Designing a minibinder against an NmrA-like domain-containing protein

The binder covers a surface made of an exposed β-strand, the helices beside it and an outlying loop. The target is an NmrA-like domain-containing protein from a Gammaproteobacteria bacterium. The 90-residue minibinder pairs its first strand with the target's strand and lays its first helix alongside. All structures and binding effects here are a model's predictions, plausible perhaps, but never measured.

Target sequence: MKLSSPEAVRGTTSPIPLAHIAAEDAIMASSMKWTFVRPSFYMQNFRGSVKTARATGKLSMPMGLGTIAVTDNQDAGEFIAHVLTDPNSAQHHGQCYDITGPDPILTFHDVAAMIGEVIGQKVVYEDCDPKAFQEAIRPFHRNAWHSDAVARLFAEIANGSTPGHKTDTFQKIMGRPGRSLREYLQSLA

Starting binder: DDDLFLLEFPSGSIILVVDDDDGDTITVTIEADLSSLSSSDDDQEIALELIFTIVLSLIDFYRNDEGHGDVDIDVERDPDSLRITITFRR

The predicted pose of the binder on its target:
């Protein structure tokens, strides 16, 4: 099973989503019984941001007024395990599942406010320069291609090319709403 | 027979393949391309937590619920890839 990231498939020029599309085409041309799962923006991406927010009072990301839907990566893992072990496996063959958590679509102002409520201090979103952000993350990537790809992805969120998109797929398949962003952030406190 | 799952996210993908030998032996192969995933400590940690959640959920299902009590886990890791093979046997 497979699929391209949610921000990718529709009109993207980013090299990461384009590579996913090529892999999807190859798998779909095969005789394998496939299922593709695409979680939204992982809540765990904010773990480092919570640490920084405690120190600076800021969530600094180059996201503009961009929007996201979010997913807990534990929920994503449980979803995949459930689909893998479902006795009714045929219902999943040839399916593309875009999964999101129970939260509404969020701006990064919304995320910063929620972090602040959870840690008990004022936290503001700071839209930072994308080029400065790319340079700051470069040492944590093995090569410039990776940091460039991440920066391009965030730019597509920021310019509205990949707006947050919420689905009910997780709740329909799992019979529960999943973990909220607030619940995840509280677990870090 | 063989089911293939592909999990994709902005920095990489994970492929899972399940091979069911008539219920006696279930083999799950998880292959992750770390060249995209391991660019930062945070990205790698997120991917590993996801993989651990999948592995633990599968162990709970096959070992505890289905009676495949013999579990063998093989991990192959190098700088650019991670492969986990889980074999469940009755």
């Amino acid at each position: 099973m497979k699929l391209s990231s949610p921000e990718a498939v529709r009109g993207t020029t980013s090299p990461i989503p384009l590579a996913h599309i090529a892999a999807e085409d190859a798998i779909m041309a095969s005789s394998m019984k496939w299922t593709f799962v695409r979680p939204s923006f992982y809540m765990q991406n904010f773990r480092g941001s919570v640490k920084t927010a405690r120190a600076t009072g800021k969530l600094s990301m180059p996201m503009g007024l961009g929007t996201i839907a979010v997913t807990d990566n534990q929920d994503a893992g449980e979803f995949i395990a459930h689909v893998l072990t479902d006795p009714n496996s045929a219902q999943h063959h040839g399916q593309c599942y875009d999964i999101t958590g129970p939260d509404p679509i969020l701006t990064f102002h919304d995320v910063a406010a929620m972090i602040g409520e959870v840690i008990g201090q004022k936290v503001v979103y700071e839209d930072c320069d994308p080029k400065a952000f790319q340079e700051a993350i470069r040492p944590f990537h093995r090569n410039a291609w990776h940091s460039d790809a991440v920066a391009r992805l965030f730019a597509e969120i920021a310019n509205g090319s990949t707006p947050g998109h919420k689905t009910d797929t997780f709740q329909k398949i799992m019979g529960r709403p999943g973990r909220s962003l607030r619940e995840y952030l509280q677990s870090l406190a | 027979d063989d089911d293939l799952f592909l999990l994709e996210f902005p920095s990489g993908s994970i492929i899972l393949v399940v091979d069911d030998d008539d219920g006696d032996t279930i083999t799950v192969t998880i292959e992750a391309d770390l060249s995209s995933l391991s660019s930062s400590d945070d990205d790698q940690e997120i991917a590993l937590e996801l993989i651990f959640t999948i592995v633990l959920s599968l162990i709970d299902f096959y070992r505890n619920d289905e009676g495949h009590g013999d579990v063998d886990i093989d991990v192959e890791r190098d700088p650019d890839s991670l492969r986990i093979t889980i074999t469940f046997r009755r």

Each mutant is made from, and compared with, the best design so far, called the template. All substitutions are in the binder.

1. L6F changes a first-strand leucine that makes backbone hydrogen bonds to the target and rests against its Lys2 and Ile27. The predicted consequence for complex formation: no real difference, so the template stays. The phenylalanine contacts target Ala23, Glu24, Ile27 and Phe36, and its backbone pairs with Thr35 and Val37. There seems to be room for a ring but little reward.

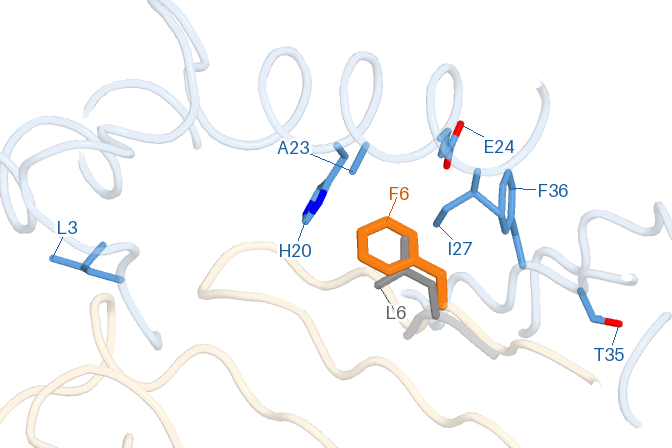
L6F near target Ala23, Glu24, Ile27 and Phe36, with the old side chain gray, the new one orange and target residues blue. The close-ups each come from a single predicted structure, whose polar contacts are dashed; some don't hold up in repeat predictions, and the text doesn't count them.

2. F9Q replaces a loop phenylalanine that leans on target Tyr42 and bonds through its backbone to His20. Looking at F9Q, the predicted binding verdict is favorable, and this mutant becomes the template. Glutamine keeps both contacts and adds a hydrogen bond to Tyr42, while binder Leu16 now meets target Ile80. An amide may suit the tyrosine because it offers both packing and a polar partner.

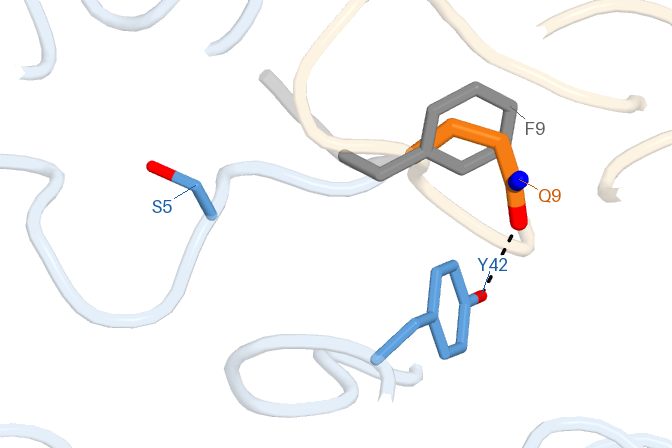
F9Q beside target Ser5 and Tyr42.

3. L16Q and I46E alter a second-strand leucine touching target Ile80 and a helix isoleucine nestled against target Tyr42, Gln44 and Asn45. For the binder carrying both, predicted association is strongly disfavored relative to the template. Gln16 has no steady partner, Glu46 only grazes the site, and binder Val18 leaves target Leu84. Polar groups probably replace the nonpolar packing poorly, though the two effects cannot be separated.

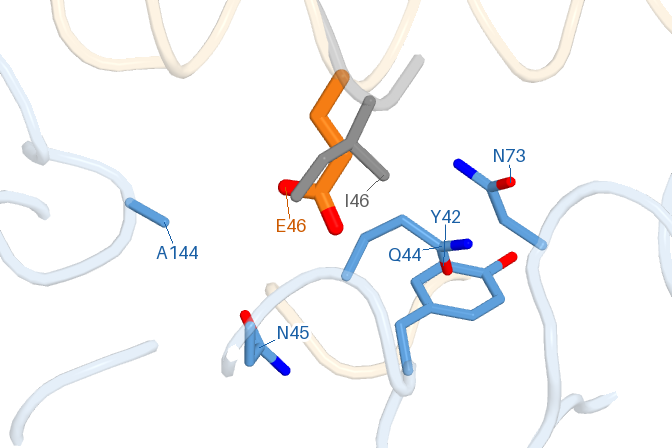
I46E among target Tyr42, Gln44, Asn45 and Asn73.

4. L4H and L58F replace a strand leucine against target Met1 and Met32 and a helix leucine against target Ala81 and Leu84. The computed consequence for complex formation is a large loss, and neither is kept. His4 retains only a backbone bond to target Lys33, and binder Leu6 unpairs from target Val37. Phe58 keeps its partners and adds target Thr85. Frayed strand pairing, the bulkier ring or both could be responsible.

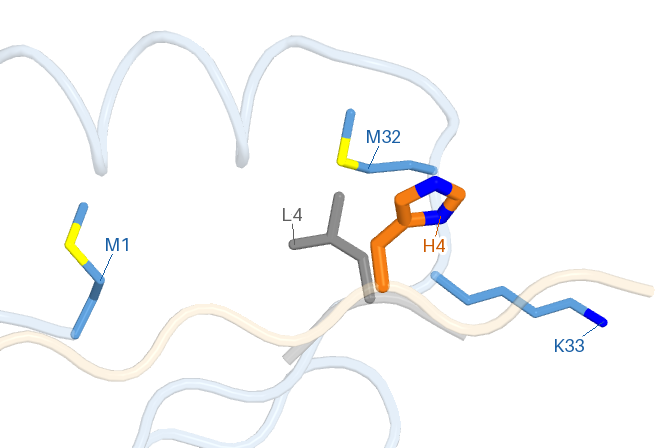
L4H with target Met1, Met32 and Lys33.

5. E8S shortens a strand glutamate that contacts the target's N-terminal segment, His20 and Val37, while S39E changes a loop serine touching target His141, Arg142 and His146. For this pair, the modelled binding verdict is neutral, and the template stands. Ser8 only brushes the target, and Glu39 makes a backbone bond to target Phe140. The lost contacts may be worth little, or relief of repulsion from target Glu24 may offset them.

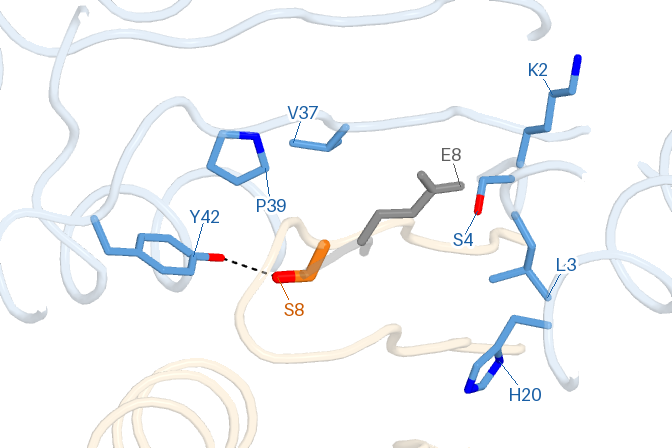
E8S near target Leu3, His20, Val37 and Pro39.

6. L4I swaps the leucine against target Met1 and Met32 for its isomer. For this mutant, predicted association is on par with the template, which is retained. Isoleucine touches target Ile27, Met32 and Trp34 and preserves the backbone bonds to Lys33 and Thr35. Either aliphatic side chain apparently supports the pairing.

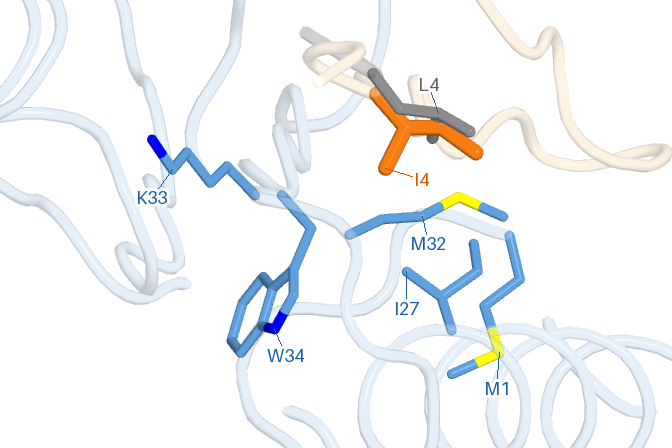
L4I beside target Ile27, Met32 and Trp34.

7. D2V replaces a strand aspartate that hardly reaches target Lys33, and L50V trims a helix leucine lying on target Asn73 and Ala76. The predicted consequence for complex formation is a gain, and both enter the template. Val2 remains peripheral, and Val50 keeps only Asn73. Binder Glu49 gains a hydrogen bond to that asparagine, and binder Phe5 reaches target Ile80. A smaller residue may let the helix settle, or valine may favor the strand.

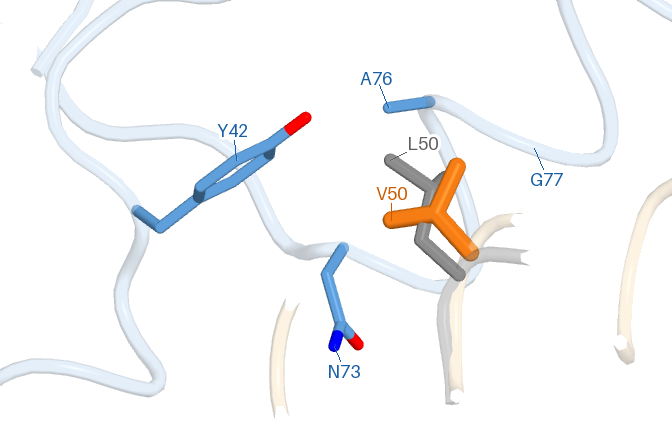
L50V with target Asn73, Ala76 and Gly77.

8. S39N changes the loop serine, now against target Arg142 and His146, and I54L changes a helix isoleucine over target Gly77 and Ile80. Here the predicted binding verdict is unfavorable, so both are dropped. Asn39 touches target His141 and Arg142, while Leu54 shifts to target Ile80 and Ala81, and binder Leu16 loses Ile80. Leucine may fit less well over the glycine, although the loop substitution could also contribute.

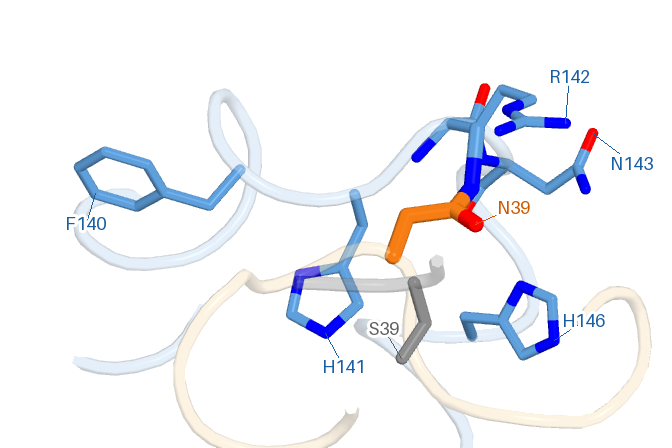
S39N near target His141, Arg142 and His146.

9. L58Y puts tyrosine in place of the helix leucine on target Ala81 and Leu84. For the binder carrying it, modelled association is strongly disfavored, and the template stays. Tyrosine contacts target Leu84 and Thr85 but leaves Ala81, and binder Val18 loses Leu84. The ring probably crowds this patch, which would also fit the result for the mutant containing L58F.

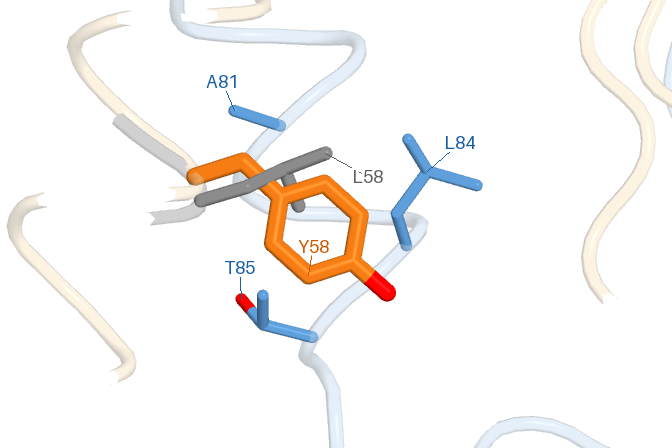
L58Y against target Ala81, Leu84 and Thr85.

10. F5R replaces a strand phenylalanine seated among target Thr35, Ile80, Val83 and Leu84, and V18A shortens a second-strand valine on Leu84. The expected consequence for complex formation is a loss, and neither is kept. Neither new residue holds a steady contact, and the binder shifts position. A charge is probably unwelcome on this hydrophobic patch, though the alanine also removes packing.

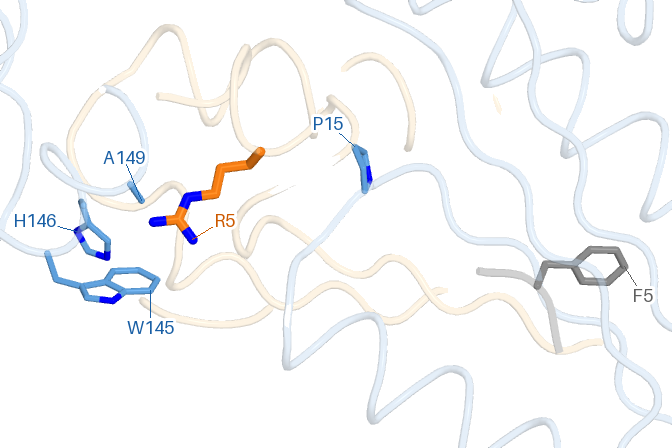
F5R, with the old binder overlaid on the new pose, and target Pro15, Trp145, His146 and Ala149.

11. V18K changes the same valine on target Leu84, and L37Y changes a loop leucine with no lasting target contact. Looking at the pair, the computed binding verdict is favorable, making this the template. Lys18 lies along Leu84 and hydrogen-bonds to its backbone, Tyr37 meets target His146, and binder Asp80 forms a salt bridge with target Arg142. Lysine's ability to both pack and bond may help, as may the new loop contacts.

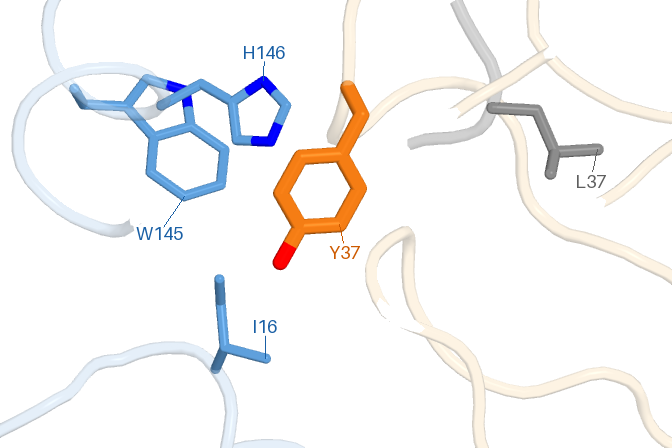
L37Y, with the old binder overlaid on the new pose, and target Ile16, Trp145 and His146.

12. L4I revisits the leucine, now on target Ile27 and Met32, while F61Y adds a hydroxyl to a helix phenylalanine on target Thr85. For this mutant, predicted association matches the template, which stays. Ile4 keeps the same partners, and Tyr61 adds a hydrogen bond to the backbone of target Thr85. That bond may merely replace one to water.

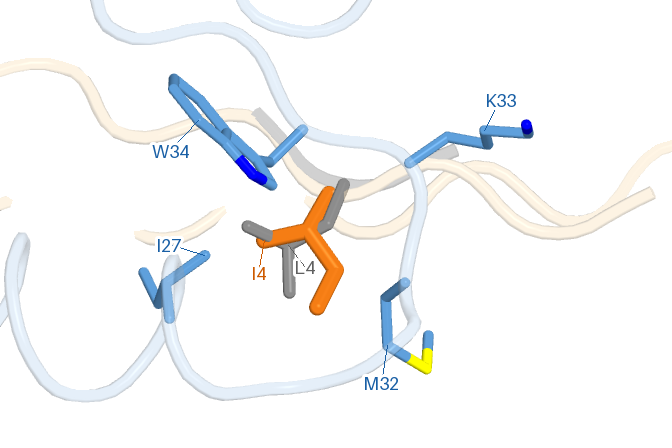
L4I with target Ile27, Met32, Lys33 and Trp34.

13. D3E lengthens a strand aspartate bonded to target His93, and L4I again changes the leucine on target Ile27 and Met32. The modelled consequence for complex formation: little difference, so neither is adopted. Glu3 bonds to target Ser89 as well as His93, and Ile4 adds target Trp34. Extra contacts near this end of the strand seem to count for little.

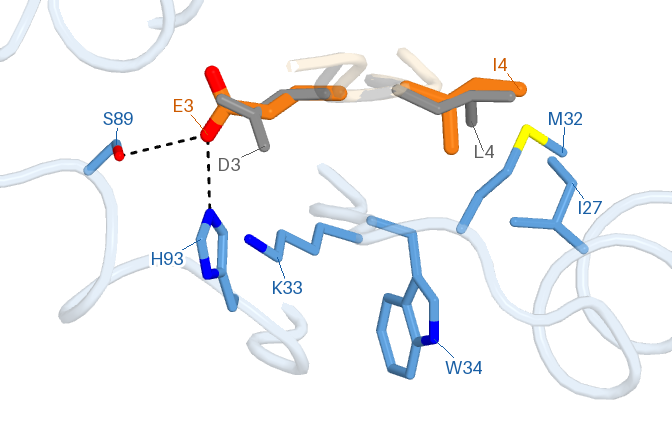
L4I and D3E near target Ile27, Met32, Trp34, Ser89 and His93.

14. E8T replaces the glutamate that now pairs with target Val37, touches His20 and forms a salt bridge with Arg38, while Y37V removes the ring on target His146. The predicted binding verdict is unfavorable, and the template stands. Both positions lose steady contact, the binder moves, and its Phe5 leaves target Ile80. Since the earlier mutant containing E8S is tolerated, the cost may lie in the more recently formed salt bridge or in the loop.

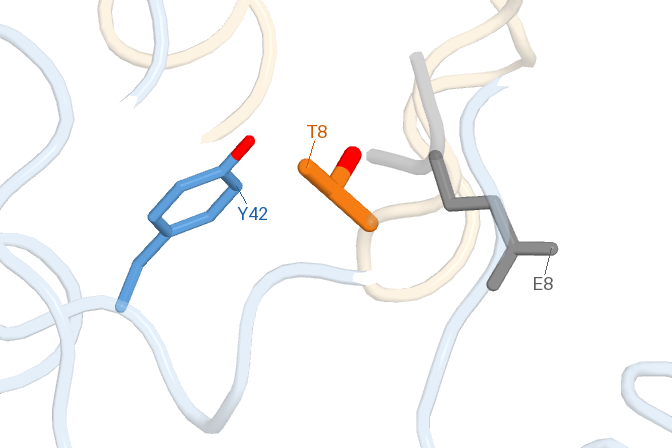
E8T, with the old binder overlaid on the new pose, and target Tyr42.

15. L6K puts a charge on the strand where leucine touches target Phe36 and pairs with Thr35 and Val37. For the binder carrying L6K, expected association is level with the template, so leucine stays. Lysine keeps those contacts and adds a salt bridge to target Glu24, while binder Asp3 loses target His93. With three different side chains faring alike, this position probably works mainly through its backbone.

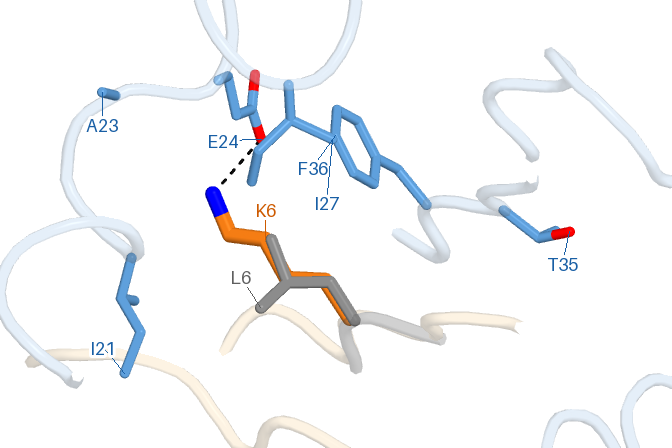
L6K beside target Glu24, Thr35 and Phe36.

16. E45R reverses the charge of a helix glutamate salt-bridged to target Arg47. The predicted consequence for complex formation is no appreciable change, and the template is kept. The new arginine lies against Arg47 despite their like charges, and binder Tyr37 loses target His146. Solvent may screen the charges, and neither lost contact appears essential.

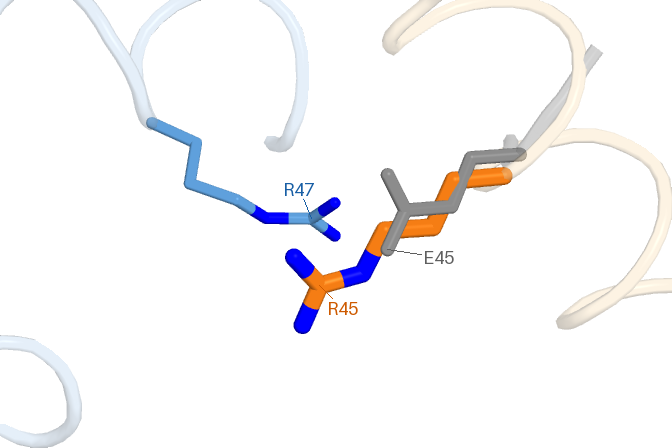
E45R next to target Arg47.

The best design is mutant 11, which carries D2V, F9Q, V18K, L37Y and L50V. It is predicted to bind far better than the starting binder, with a confidently modelled interface.

Final binder: DVDLFLLEQPSGSIILVKDDDDGDTITVTIEADLSSYSSSDDDQEIALEVIFTIVLSLIDFYRNDEGHGDVDIDVERDPDSLRITITFRR

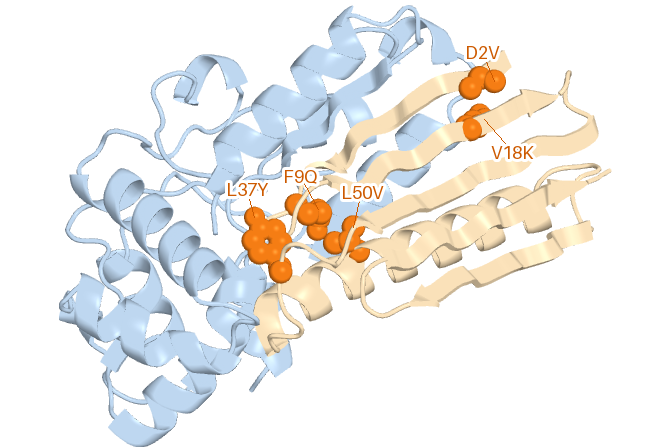
The whole final complex, with the target pale blue, the binder pale orange and side chains that differ from the start as orange spheres.

The predictions favor a binder whose first strand pairs with target Lys33, Thr35 and Val37. Binder position 4 accepts leucine or isoleucine, and position 6 tolerates varied side chains. Binder Phe5, Leu7, Leu16, Ile54 and Leu58 cover the hydrophobic patch around target Ile80 and Leu84, while binder Ile46 sits against target Tyr42. These positions appear best kept nonpolar and close to their present shapes.

Around that core, the clearest preference is for glutamine at binder position 9, hydrogen-bonded to target Tyr42. Binder Val2 with Val50, and Lys18 with Tyr37, are supported only as pairs. Extra polar contacts at positions 3, 6 and 61 bring no evident gain. The predictions argue most directly against tyrosine at 58, and paired substitutions also caution against polar or charged residues at 4, 5, 16 and 46.